The starting design is a nanobody that sits against a helical face of a toxin from Polaribacter, touching it with all three CDR loops and part of its framework.

Target sequence: MADYKLSIKAEFDLTVMYEFGISKFGLSQAQNYFISMHETFKVLSKNNDLGRDASEYINELKRFTYKSHTIFYLIRTEGILIIRVLSQRMDYEFNLTLD

Starting nanobody: QVQLQESGGGLVQPGGSLRLSCAASGRIDDNWVTSWFRQAPGKEREFVAVAMRRGNLTFYADSVQGRFTVSRDDAKNTVYLQMNSLKPEDTAVYYCAIRRGYDFISGEYYWGQGTQVTVSS

Computed backbone of the complex, before any changes:
Amino acid sequence: MADYKLSIKAEFDLTVMYEFGISKFGLSQAQNYFISMHETFKVLSKNNDLGRDASEYINELKRFTYKSHTIFYLIRTEGILIIRVLSQRMDYEFNLTLD
Amino acid sequence: QVQLQESGGGLVQPGGSLRLSCAASGRIDDNWVTSWFRQAPGKEREFVAVAMRRGNLTFYADSVQGRFTVSRDDAKNTVYLQMNSLKPEDTAVYYCAIRRGYDFISGEYYWGQGTQVTVSS
Repeated sequence: MADYKLSIKAEFDLTVMYEFGISKFGLSQAQNYFISMHETFKVLSKNNDLGRDASEYINELKRFTYKSHTIFYLIRTEGILIIRVLSQRMDYEFNLTLD
Repeated sequence: QVQLQESGGGLVQPGGSLRLSCAASGRIDDNWVTSWFRQAPGKEREFVAVAMRRGNLTFYADSVQGRFTVSRDDAKNTVYLQMNSLKPEDTAVYYCAIRRGYDFISGEYYWGQGTQVTVSS
């Protein structure tokens, strides 16, 4: 059982990341990056305090940088909830305050 | 196993419109993600658009944002790419693709054979 859950927007962030990755780097590299991202989620779910404070965007939000993306998550009783996975060049304020 | 067939390509003048269709032979449900790619001669295949039915979410490449729209007809098991305000740089073979996206690690990724779009005066 995975100890992390994805918001619908986070699922879509990963979808965009994957499809863009196929276009830029090919299927094999996109799959590898995608797998390592999920492995990173597992690590964060077991070590919740690895992320840095991101409460300037959403109360109690945490952030963790993995390569070219930043993972935004909330700590929950049963693990973590991944809120967004955004490219480091994105406007975090704009993307985190949209529903 | 799912098979995809694109149609609707053709020759069109700059500023014109086309609607591409991608008919699927197998069941497509909310756990599937559909996307469009294109490839111009001598260039890498590039991302155009993606749609995830769960959450009704879409994303477009910067080069087509505001001109292209994805849609679907569940009764016909078909997805569409409406292309408006076409430019010569939109000339390419267009491919649809689908995959299961429920855990994002699925290896099932299906491609159509492509349909040619030519934008020329």

Residues are numbered sequentially along each chain, not by an antibody scheme. All structures and binding effects here are predicted by computer rather than measured.

The binder's S35 and Y109 hydrogen-bond to target E19, and its R99 forms a salt bridge with the same glutamate. Binder V50, M52, L57 and F59 gather around target F12, while binder R54 pairs with target E11. Each mutant is compared with the baseline, the best design up to that point.

How does I105V, in CDR3, change affinity for the target? It probably leaves it unchanged. The isoleucine rests against target I35 and H38, whereas the shorter valine makes no lasting contact. Binder Y102 and F104 pick up target L6 and Y18 respectively, which may offset the loss. The baseline stays.

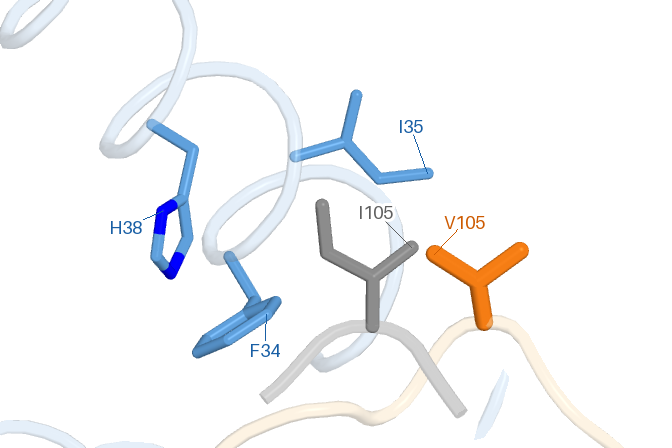
I105V beside target F34, I35 and H38, with the old side chain gray, the new one orange and target residues blue. These views use one predicted model apiece and draw its polar contacts as dashes; the description keeps to bonds found in a majority of the models.

Does S35F, in CDR1, make the association less stable? No, predicted stability is about the same. The serine's hydrogen bond to target E19 goes, and the binder adopts a different pose with the ring against target E11, F12 and T15. One arrangement seems to be traded for an equivalent one, so serine is retained.

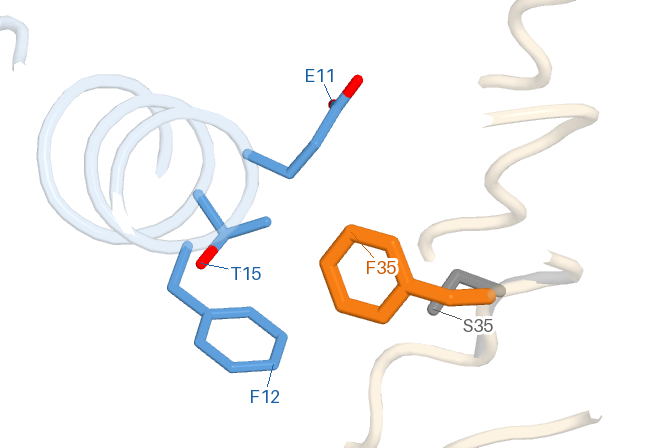
S35F with target E11, F12 and T15, the old binder overlaid on the new pose.

Does Y109F, in CDR3, make this a weaker binder? No, modelled binding is essentially unchanged. Removing the hydroxyl ends the hydrogen bond and packing with target E19, leaving the ring on target I22. That bond appears dispensable here, and the baseline stands.

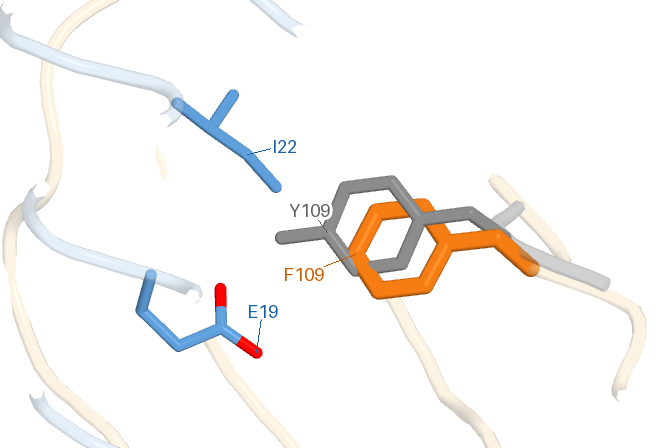
Y109F with target E19 and I22.

What is L57I, in CDR2, likely to do to binding? It is likely to diminish it. Leucine lies against target I8 and F12, but the isoleucine mutant cannot be placed reliably. Branching next to the backbone may suit this spot poorly, though no contacts confirm that. Leucine stays.

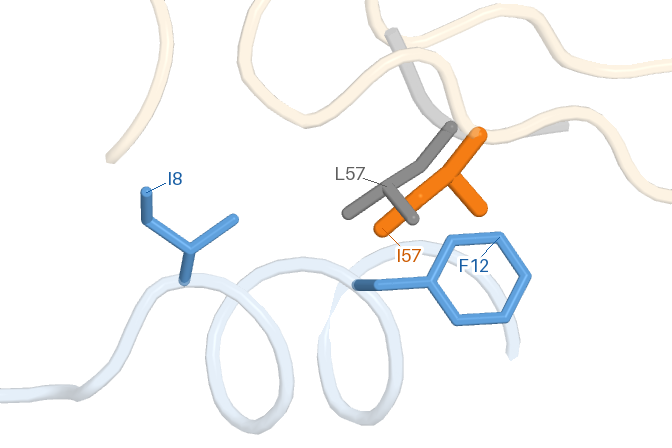
L57I with target I8 and F12.

Which direction does binding move with M52Q, in CDR2? It is predicted to stay flat. Methionine touches target E11 and F12. Glutamine, similarly long and flexible, keeps F12 and hydrogen-bonds to target T15, while binder Y109 stops packing against target E19. The changes seem to balance, and the substitution is not adopted.

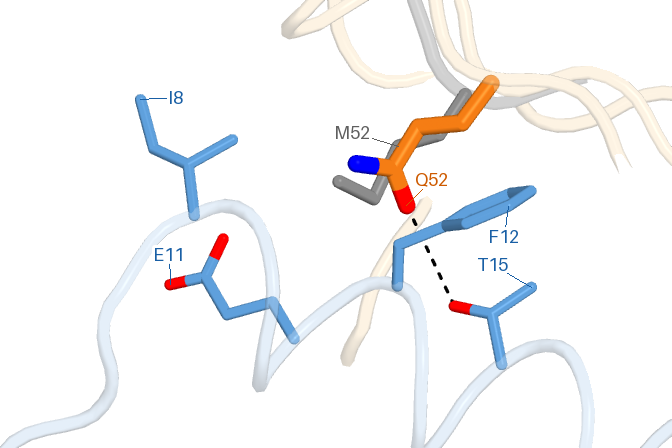
M52Q with target I8, E11, F12 and T15.

How does V50K, in CDR2, change affinity? It probably lowers it sharply. Valine fits against target F12 and E19, and with lysine no convincing pose emerges. Despite the nearby glutamate, a long charged chain presumably cannot fit this enclosed spot. Valine remains.

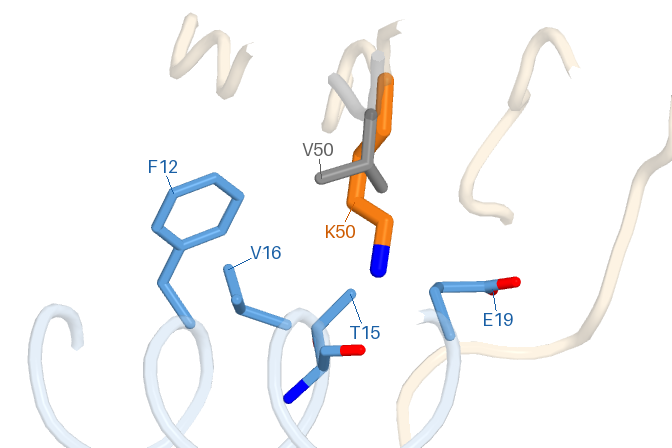
V50K laid onto the earlier design's pose, with target F12, T15, V16 and E19.

Does R99Y, in CDR3, destabilize the complex? No, computed stability is much the same. Arginine lies along target Y18 and pairs with E19. Tyrosine, in a different pose, hydrogen-bonds to target E11 and touches F12. Because the whole binder moves, the tie says little about the salt bridge's own worth. Arginine is kept.

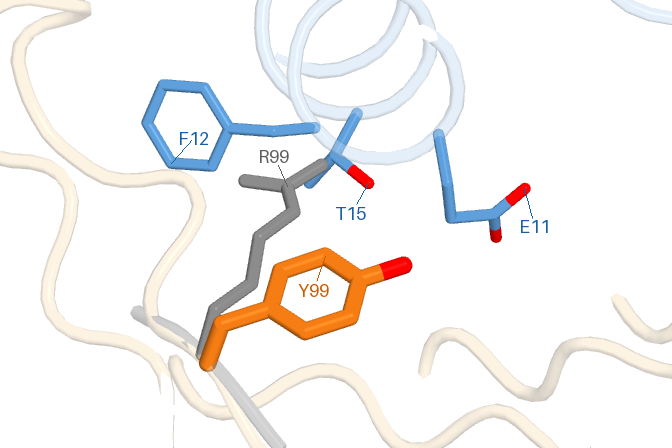
R99Y with target E11, F12 and T15, the old binder overlaid on the new pose.

Does V50W make the nanobody a weaker binder? Yes, it is predicted to be weaker. Valine's contacts with target F12 and E19 give way to an uncertain pose. Tryptophan and lysine differ chemically but both exceed valine in size, suggesting that space is the constraint. The baseline holds.

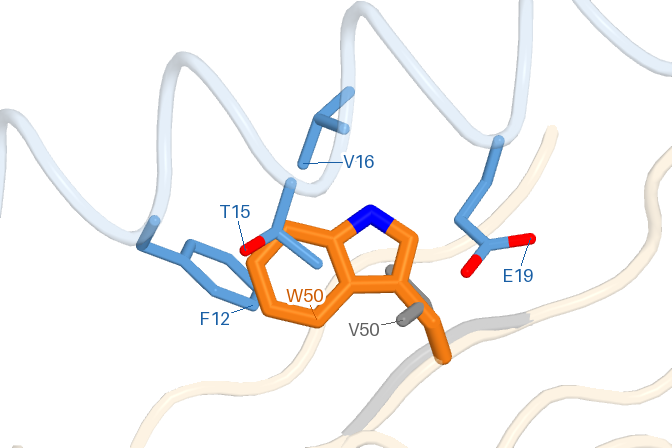
V50W laid onto the earlier design's pose, with target F12, T15, V16 and E19.

What is L57K likely to do to binding? It is likely to enhance it. Lysine keeps leucine's contact with target F12 but gives up I8, and binder V50 loses its own contact with F12. These losses do not explain the gain. Possibly the flexible stem covers the ring while the charged tip stays in water. This mutant becomes the baseline.

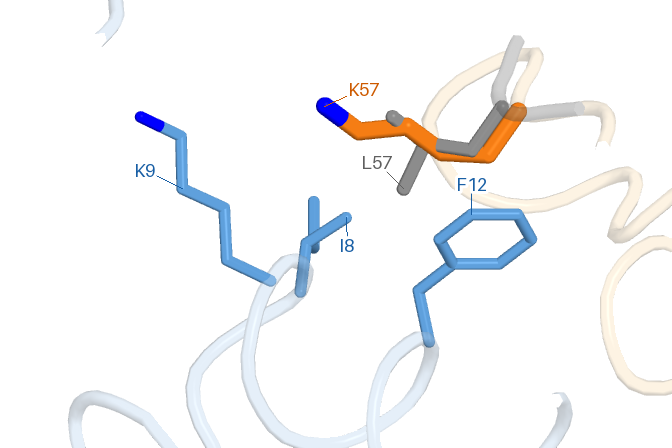
L57K with target I8, K9 and F12.

Which direction does binding move with F104V, in CDR3? Upward, by prediction. In the current baseline the phenylalanine meets target L14, F34 and H38. Valine has no consistent partner, and binder F47 and F59 both lose target F20. A smaller residue might let the loop settle more easily, but the contacts leave the gain unexplained. V104 is carried forward alongside K57.

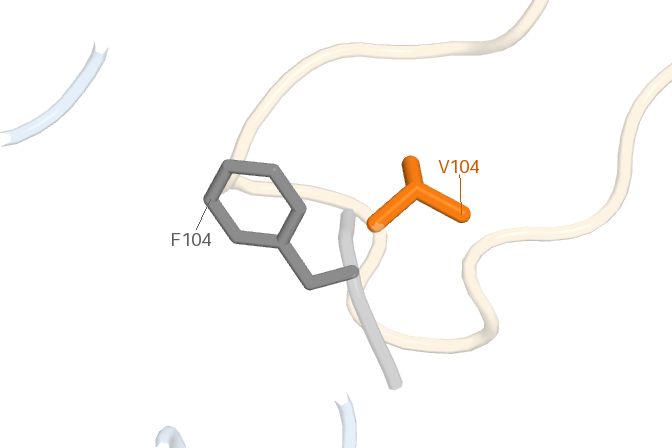
F104V, the old binder overlaid on the new pose, with no target residue close enough to draw.

How does M52L change affinity? It probably lowers it a great deal. Leucine keeps target F12 and swaps E11 for T15, but the binder shifts. Its S35 and F47 lose target E19, and its F37 loses target I22. Since glutamine was tolerated on an earlier baseline, leucine's branching closer to the backbone may be the difficulty. Methionine stays.

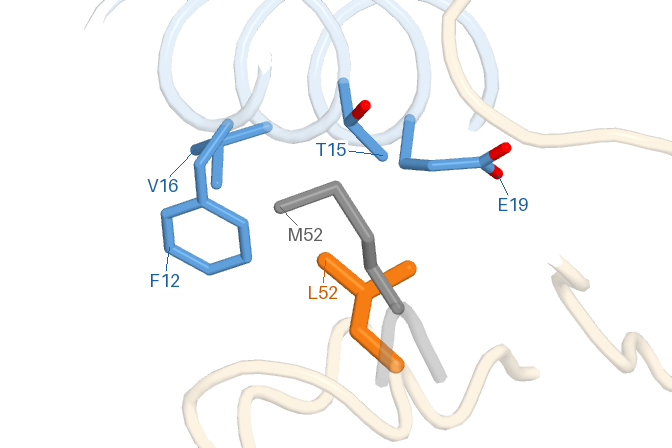
M52L with target F12, T15, V16 and E19, the old binder overlaid on the new pose.

Does G107N, in CDR3, make the association less stable? Yes, it is expected to be less stable. The glycine backbone hydrogen-bonds to target Y18, whereas asparagine only grazes target Q31. Glycine permits backbone angles that other residues resist, and that freedom may enable the bond. It is retained.

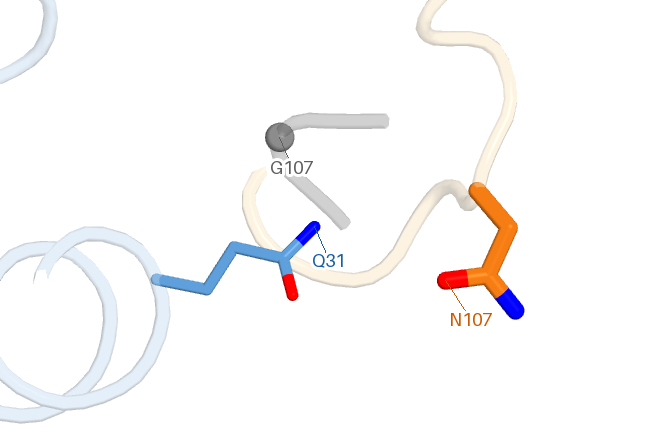
G107N with target Q31, the old binder overlaid on the new pose.

Does K57F weaken the binder? Yes, in the models it does. The ring keeps target F12 and adds V16, but the pose slides. Binder V33 gains target E19, and binder F47 trades E19 for target I22 and S23. Meanwhile binder S35 loses its hydrogen bond to E19, and binder F37 leaves I22. Extra local packing seems to cost alignment elsewhere, so lysine remains.

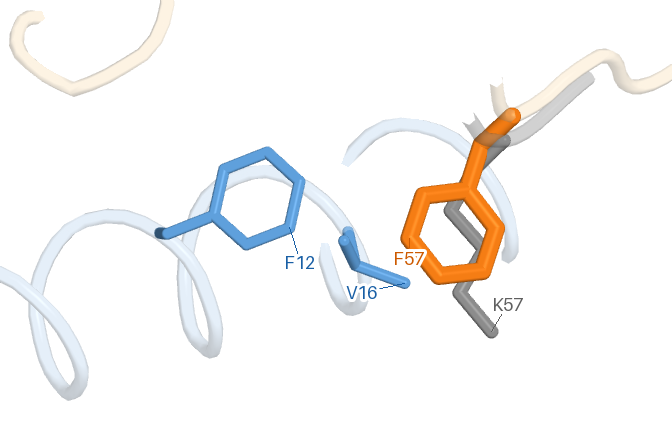
K57F with target F12 and V16, the old binder overlaid on the new pose.

What is T58N, in CDR2, likely to do to binding? It is likely to diminish it greatly. Threonine only brushes target F12, yet the mutant has no dependable pose. So slight a contact cannot account for this; threonine, which favors extended strands, may instead support its neighbors K57 and F59. The baseline is unchanged.

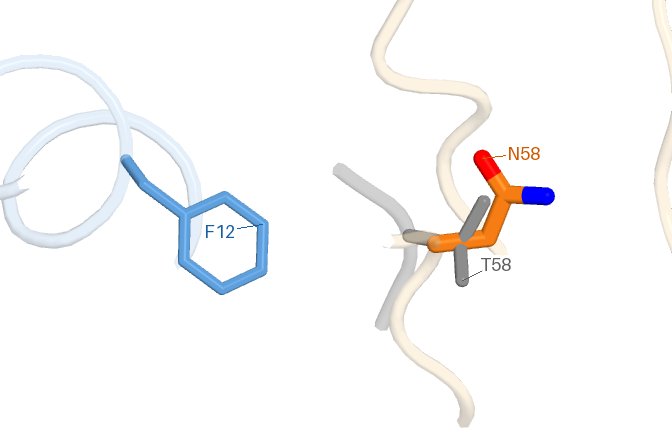
T58N laid onto the earlier design's pose, with target F12.

Which direction does binding move with I105L? The prediction is downward. Leucine sits more fully against target I35, which isoleucine now scarcely reaches, and binder F59 regains target F20. The added contacts do not explain the decline. Valine was tolerated earlier, so the loop may prefer the branching beside the backbone that valine and isoleucine share. Isoleucine stays.

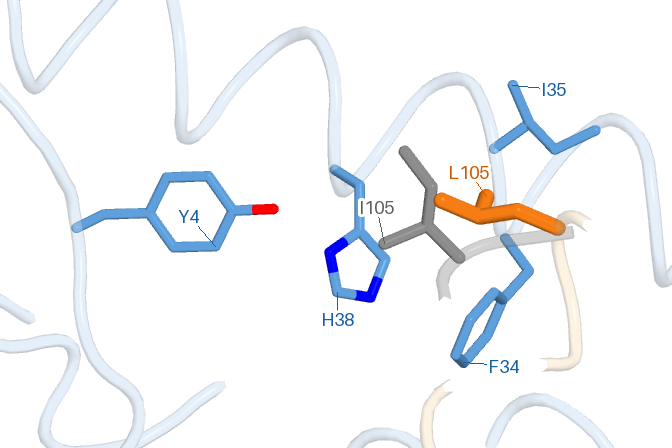
I105L with target Y4, F34, I35 and H38.

How does Y109D change affinity? It probably lowers it severely. Tyrosine touches target Y18, E19 and I22 and hydrogen-bonds to E19, while aspartate holds none of them. The binder shifts, its F47 gaining packing on target I22 and S23 and its M52 moving from target E11 to T15. Hydrogen bonds from binder S35 to target E19 and from the F47 backbone to S23 both break. Repulsion between aspartate and E19 is a plausible cause, and the mutant is dropped.

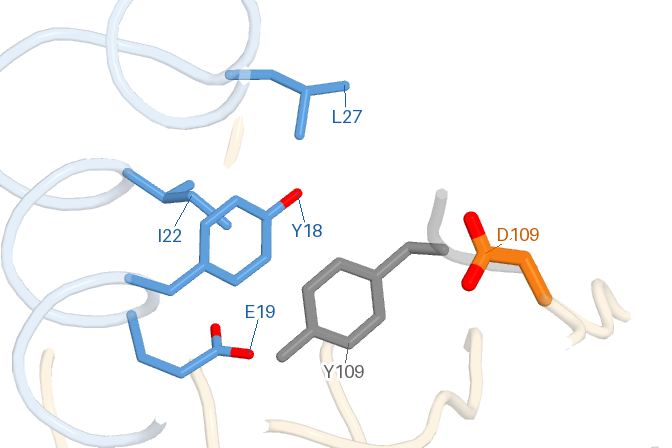
Y109D with target Y18, E19, I22 and L27.

Does Y109R make the association less stable? No, it is predicted to become more stable. Arginine replaces tyrosine's packing and hydrogen bond with a salt bridge to target E19. Binder F47 also regains target F20, and binder V50 regains target F12. With neutral phenylalanine tolerated and aspartate penalized, charge appears to be what counts here. This mutant is the new baseline.

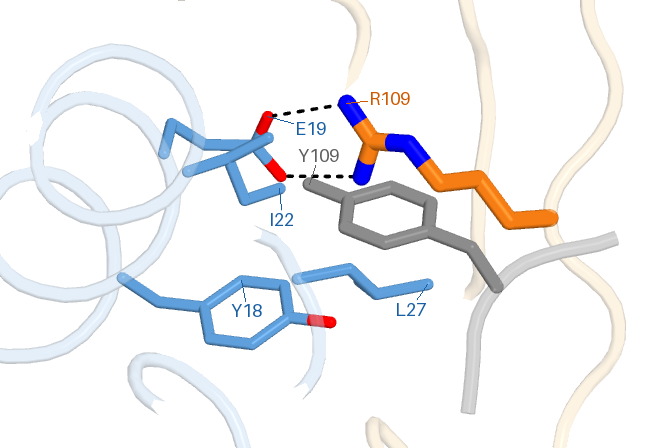
Y109R with target Y18, E19, I22 and L27.

Does Y102F, in CDR3, make this a weaker binder? No, predicted binding is about the same. Tyrosine has no regular contact with the target, while phenylalanine reaches target L6 and E11. These peripheral contacts seem to add little, and tyrosine is kept.

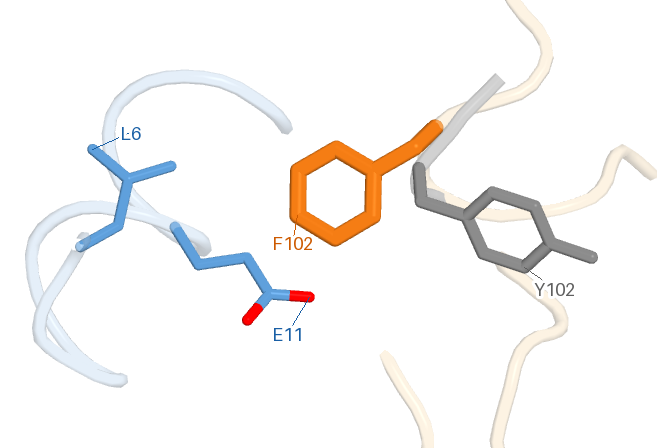
Y102F with target L6 and E11.

The best design overall carries L57K, F104V and Y109R. It is predicted to bind far better than the start, although its modelled interface is only moderately certain.

Final nanobody: QVQLQESGGGLVQPGGSLRLSCAASGRIDDNWVTSWFRQAPGKEREFVAVAMRRGNKTFYADSVQGRFTVSRDDAKNTVYLQMNSLKPEDTAVYYCAIRRGYDVISGERYWGQGTQVTVSS

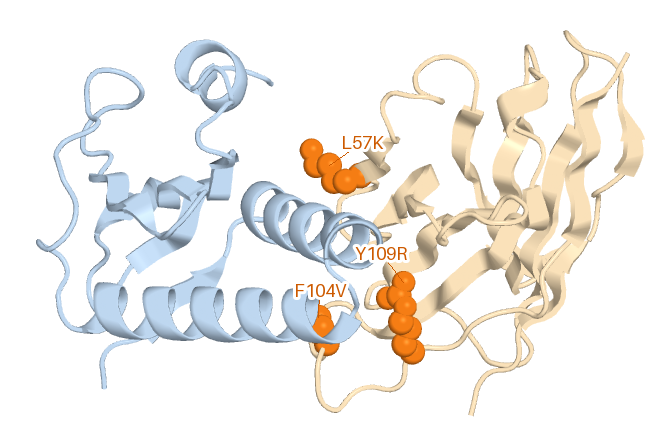
The final complex, target pale blue and binder pale orange, with side chains that differ from the start as orange spheres.

The predictions favor a binder organized around target E19 and F12. At E19, they favor positive charge at binder position 109, joining the R99 salt bridge, the S35 hydrogen bond and packing from F47. Around F12, they favor a compact valine at binder position 50 and long, flexible chains at 52 and 57, with F59 alongside and R54 paired with target E11. Valine is preferred to phenylalanine at binder position 104, where it touches target Y18 and F34 in the final model. Binder T58, I105 and G107 are worth preserving, perhaps for the shapes they give their loops.

The models argue against an acid at binder position 109, large residues at 50, leucine at 52 or 105, and isoleucine or phenylalanine at 57. Added hydrophobic contact is not enough in itself, especially when it comes with a shift that breaks the binder's contacts with target E19.